Scientist: What surface does this nanobody cover on its target, a DUF5675 family protein from Roseomonas? These are the sequences, each numbered sequentially along its chain.

Target, possibly one domain of the protein: MARKVVTYERGTTYISNIVAGSTPCYGLVGTLWIGGLAFDTLERFELDLKTKDYVHLPKGDYQRAVMYWHSGKKRVIHPWAGKAPSQKQENILIHAGTKPSHFEGCLGVGFLEKAGSAQELRYDKESLELIWEQAGGVPGKQEGWNASSPIVLFRVLNAFPDRTALRPHSG

Starting nanobody: EVQLVESGGGLVQTGDSLRLSCAASGSISSVNHMAWFRQAPGKQRELVARVNSEGTAFYADFAKVRFTISRDTAKQTVYLQMSSLRPEDTAVYYCAVFGKSSLYWGQGTQVTVSS

Colleague: It covers a target loop and strand from Gly35 to Ala38, a helix bearing Glu126, Leu130, Glu133 and Gln134, the aromatic residues Phe111 and Tyr123, and a loop at Pro139 and Gly140. The structures and binding outcomes are all computational estimates, with nothing measured.

Scientist: What happens with N32Y in the binder's CDR1, together with F98L and G99H in CDR3?

Colleague: That mutant is predicted to bind more weakly. Originally, Asn32 rests against target Leu37 and hydrogen-bonds to Gln134, Phe98 lies against target Phe111 and Leu130, and Gly99 makes a backbone hydrogen bond with target Ala38. The mutant has no reliable modelled placement, so its contacts are unknown. Shrinking a hydrophobic side chain or crowding the backbone pairing could each hurt.

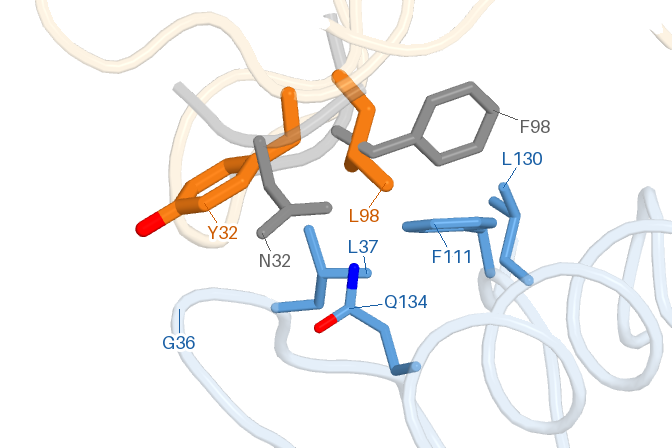
F98L and N32Y near target Leu37, Phe111, Leu130 and Gln134, with old side chains in gray, new ones in orange and target residues in blue. These views use one predicted model apiece and draw its polar contacts as dashes; the text follows the consensus of the predictions, so the two can differ.

Scientist: How about N52D in CDR2, with G99A and S101G in CDR3?

Colleague: The calculation disfavors it and cannot settle on a bound arrangement. Binder Asn52 has no consistent contact, Ser101 only grazes target Ala38, and Gly99 pairs with that residue's backbone. Added negative charge or altered loop flexibility might be responsible, but the three mutations can't be separated.

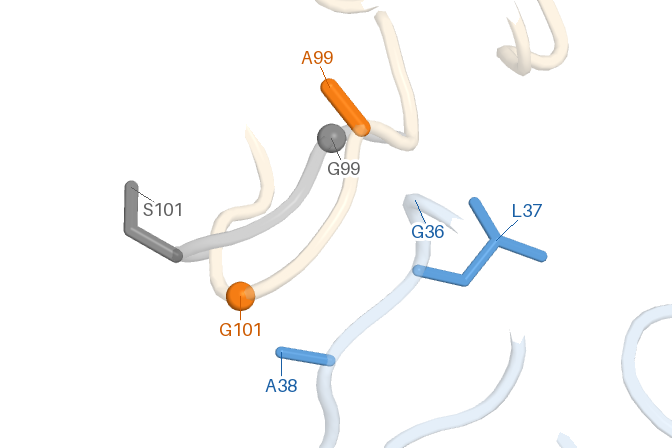
G99A and S101G near target Gly36, Leu37 and Ala38, with the mutant overlaid on the earlier design's pose.

Scientist: And G99A paired with K100D?

Colleague: Predicted binding is weaker, again without a dependable pose. Binder Gly99 and Lys100 hydrogen-bond through their backbones to target Ala38 and Gly36, respectively. Alanine and aspartate keep those backbone groups, so I would suspect a change in loop shape or the reversal of charge.

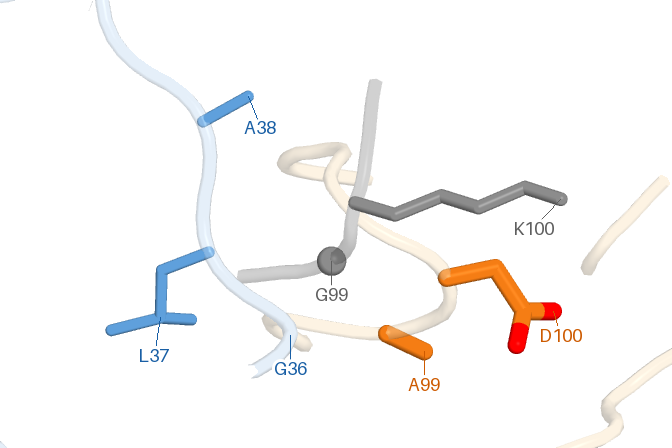
K100D and G99A beside target Gly36, Leu37 and Ala38.

Scientist: What do N32W, H33S and F98K do together?

Colleague: They give weaker predicted binding and an uncertain placement. Besides the contacts of Asn32 and Phe98, this disturbs binder His33, which lies against target Leu130 and hydrogen-bonds to Glu133. Tryptophan adds bulk, serine has little reach, and lysine brings charge to a hydrophobic patch. Any of these could contribute.

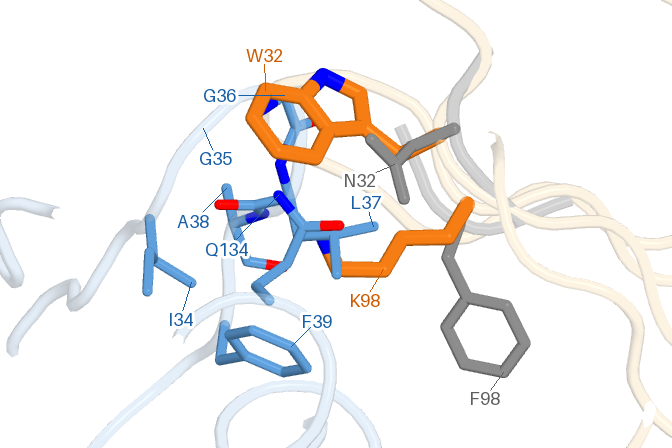
F98K and N32W near target Leu37, Ala38 and Gln134, with the mutant superimposed on the earlier design's pose.

Scientist: What about R50N alone, in CDR2?

Colleague: It is predicted to bind more weakly, and no convincing complex emerges. Binder Arg50 leans on target Leu130 and forms a salt bridge with Glu133. Asparagine is shorter and neutral, so it probably loses both the packing and the charge pairing.

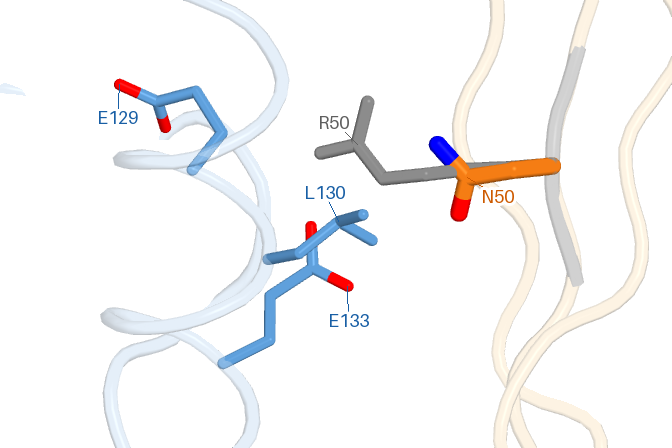
R50N near target Glu129, Leu130 and Glu133, with the mutant placed on the earlier design's pose.

Scientist: How does N32I fare?

Colleague: Predicted binding is about the same. Binder Ile32 gives up asparagine's hydrogen bond to target Gln134, stays against Leu37 and adds packing on Gly36. The extra nonpolar contact may offset the lost bond.

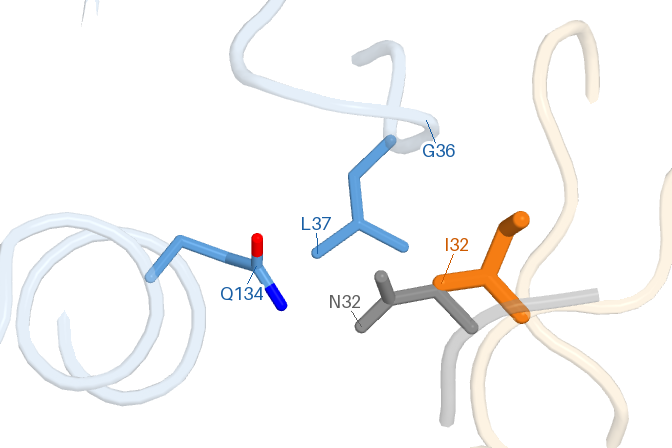
N32I beside target Gly36, Leu37 and Gln134.

Scientist: And N32H?

Colleague: The calculation shows no real preference. Binder His32 sits against target Gly36 and Leu37, and hydrogen-bonds to the Gly36 backbone instead of Gln134. That bond to Gln134 therefore seems dispensable. The starting nanobody remains the best design so far.

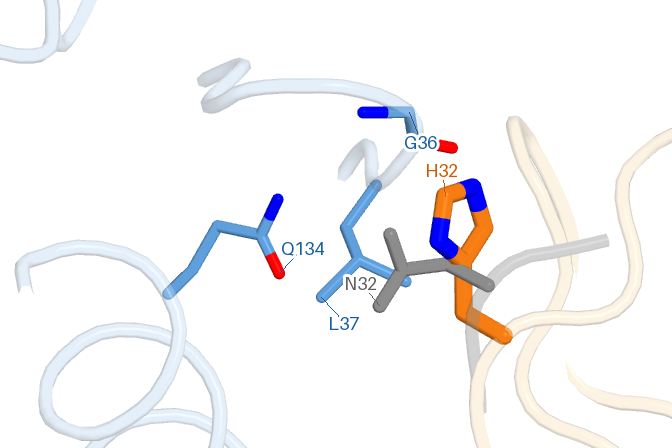
N32H beside target Gly36, Leu37 and Gln134.

Scientist: What comes of H33Y in CDR1, with G99A and S102G in CDR3?

Colleague: This mutant is predicted to bind more tightly and becomes the best design so far, with all three mutations carried forward. Binder Tyr33 keeps histidine's contact with target Leu130 and a hydrogen bond to Glu133, while also reaching Leu37 and Gln134. Ala99 loses the backbone bond to target Ala38 and only brushes that strand, and Gly102, like the serine before it, hardly meets target Phe111. Binder Leu47 also loses contact with target Glu126.

Tyrosine's larger ring, spanning strand and helix, is the likeliest source of the gain, though it isn't isolated. We also learn that G99A, present in two disfavored mutants, can be tolerated.

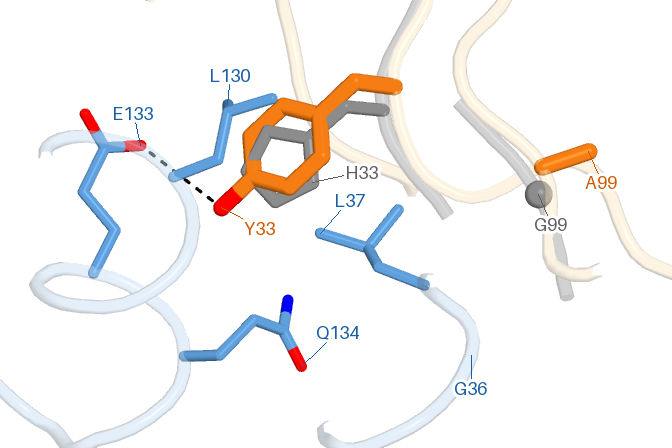
H33Y and G99A among target Gly36, Leu37, Leu130, Glu133 and Gln134.

Scientist: On that new background, what does K100D do by itself?

Colleague: Predicted binding is much weaker, with no trustworthy pose. Binder Lys100 here both packs against target Gly36 and bonds to its backbone. Aspartate puts a negative charge close to the main chain, where it may be repelled by the target's carbonyl oxygens or distort the loop. This also makes K100D a plausible cause of the earlier loss alongside G99A.

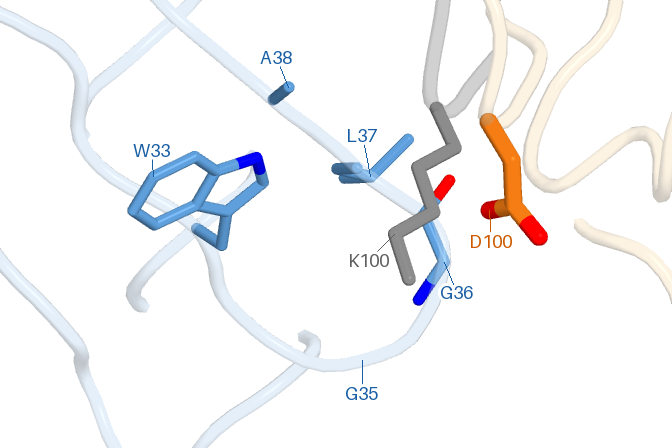
K100D near target Trp33, Gly36 and Leu37, with the mutant overlaid on the earlier design's pose.

Scientist: How about S30H in CDR1 with F98D?

Colleague: The calculation strongly disfavors the pair and leaves its placement unresolved. Binder Ser30 has no stable contact, whereas Phe98 covers target Phe111 and Leu130. Burying a carboxylate against those hydrophobic side chains should be costly, so I suspect F98D, without being able to clear S30H.

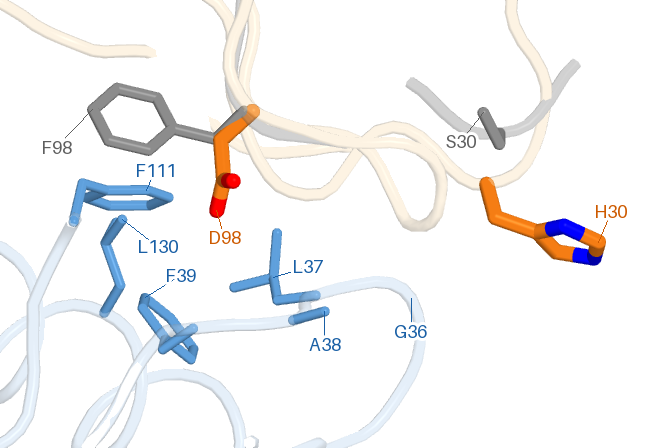
F98D and S30H near target Leu37, Phe111 and Leu130, with the mutant superimposed on the earlier design's pose.

Scientist: What about F58Y in CDR2 together with K100H?

Colleague: Predicted binding is stronger, and both mutations enter the best design so far. Binder Tyr58 lies on target Pro139 and Gly140, just as phenylalanine does. His100 keeps the backbone bond to target Gly36, though lysine's packing there is lost, and binder Asn32 gains a hydrogen bond to the backbone of target Gly35. CDR1 may sit a little differently, but this comparison can't say which mutation helps.

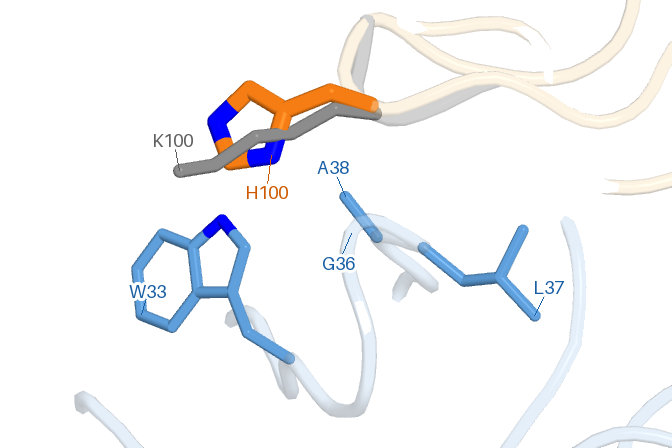
K100H beside target Trp33, Gly36, Leu37 and Ala38.

Scientist: And S30I combined with N32I?

Colleague: That mutant is predicted to bind far more weakly, and the model can't place it with confidence. Binder Ser30 only skims target Gly36, but Asn32 now hydrogen-bonds to the backbones of target Gly35 and Gly36 and touches Leu37. An isoleucine side chain can't make those bonds. Since N32I was neutral in the starting nanobody, either its context now matters or Ile30 adds a problem of its own.

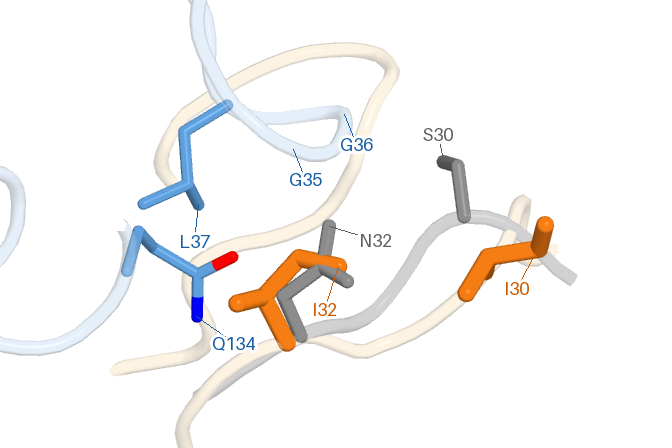
N32I and S30I near target Gly35, Gly36, Leu37 and Gln134.

Scientist: What does L103M do in CDR3?

Colleague: It weakens predicted binding. Binder Met103 meets target Phe111 and Tyr123, as leucine does, while Asn32 loses its bond to target Gly35 and its contact with Leu37. Branched leucine may fit those rings better than flexible methionine, though the local contacts don't explain the difference.

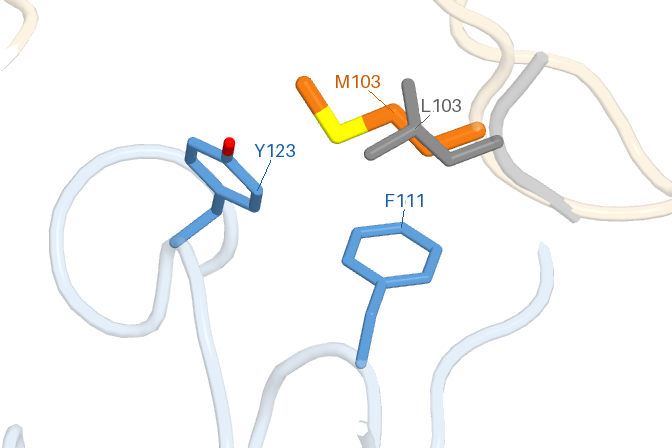
L103M against target Phe111 and Tyr123.

Scientist: What if Y58F restores the original phenylalanine?

Colleague: It is predicted to bind much more tightly and becomes the best design so far. The ring still rests on target Pro139 and Gly140. Elsewhere, binder Val31 gains contact with target Gly35 and Ala99 recovers the backbone bond to target Ala38, while Asn32 loses its Gly35 bond and Leu37 contact. Removing the hydroxyl may let the nanobody seat differently, but the unchanged contacts at position 58 don't account for so large a gain.

This mutant also differs from the best design before F58Y and K100H only by His100. That isolates K100H as favorable in the calculation, and suggests it had been masking a cost from Tyr58.

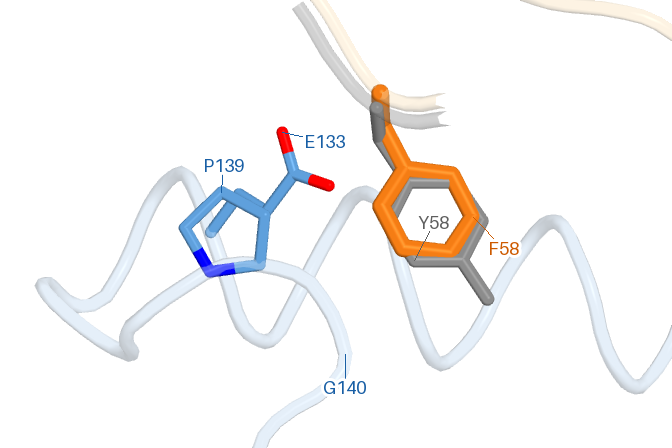
Y58F near target Glu133, Pro139 and Gly140.

Scientist: How do Y33Q, R50K and G102I fare together?

Colleague: Predicted binding is far weaker, with no credible bound arrangement. Binder Tyr33 by now packs against target Leu37, Leu130 and Glu133 and hydrogen-bonds to Glu133 and Gln134, while Arg50 supplies its Leu130 contact and Glu133 salt bridge. Glutamine lacks the ring, and lysine keeps the charge but lacks arginine's broad hydrogen-bonding group. Isoleucine also adds bulk where Gly102 lightly touches target Ala38 and Phe111. Their separate effects are unknown.

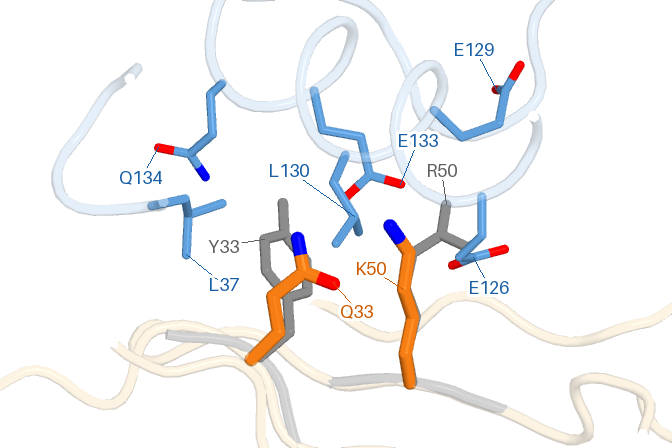
Y33Q and R50K near target Leu37, Leu130, Glu133 and Gln134, with the mutant placed on the earlier design's pose.

Scientist: Which design comes out best overall?

Colleague: The one carrying H33Y, G99A, K100H and S102G, with Phe58 restored. Its interface is modelled with confidence, and it is predicted to bind much more tightly than the starting nanobody.

Its sequence is: EVQLVESGGGLVQTGDSLRLSCAASGSISSVNYMAWFRQAPGKQRELVARVNSEGTAFYADFAKVRFTISRDTAKQTVYLQMSSLRPEDTAVYYCAVFAHSGLYWGQGTQVTVSS

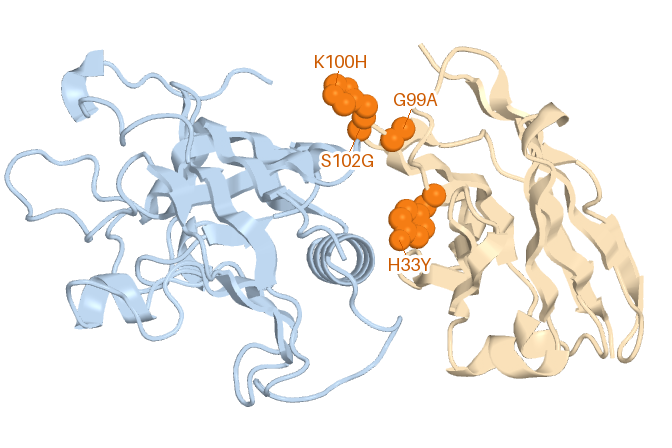
The whole final complex, with the target in pale blue, the binder in pale orange and side chains that differ from the start as orange spheres.

Scientist: So what does this target want from a binder?

Colleague: The predictions favor hydrophobic cover for target Leu130, Phe111 and Tyr123, with polar partners for Glu133. On the binder, that means long, positive Arg50 for the salt bridge, Tyr33 to combine packing with hydrogen bonds, and Phe98 and Leu103 on the hydrophobic patch. Framework Phe37 and Trp105 also meet target Tyr123, although neither is varied here.

Along the target's Gly35 to Ala38 stretch, they favor backbone pairing from a small residue at binder position 99 and histidine at 100, with Val31 packing nearby. Over target Pro139 and Gly140, phenylalanine at binder position 58 is preferred to tyrosine.

The calculation disfavors asparagine at binder position 50, aspartate at 100 and methionine at 103. It also argues against replacing Phe98, especially with a charged residue, or enlarging Ser30, though that evidence comes only from combined mutations.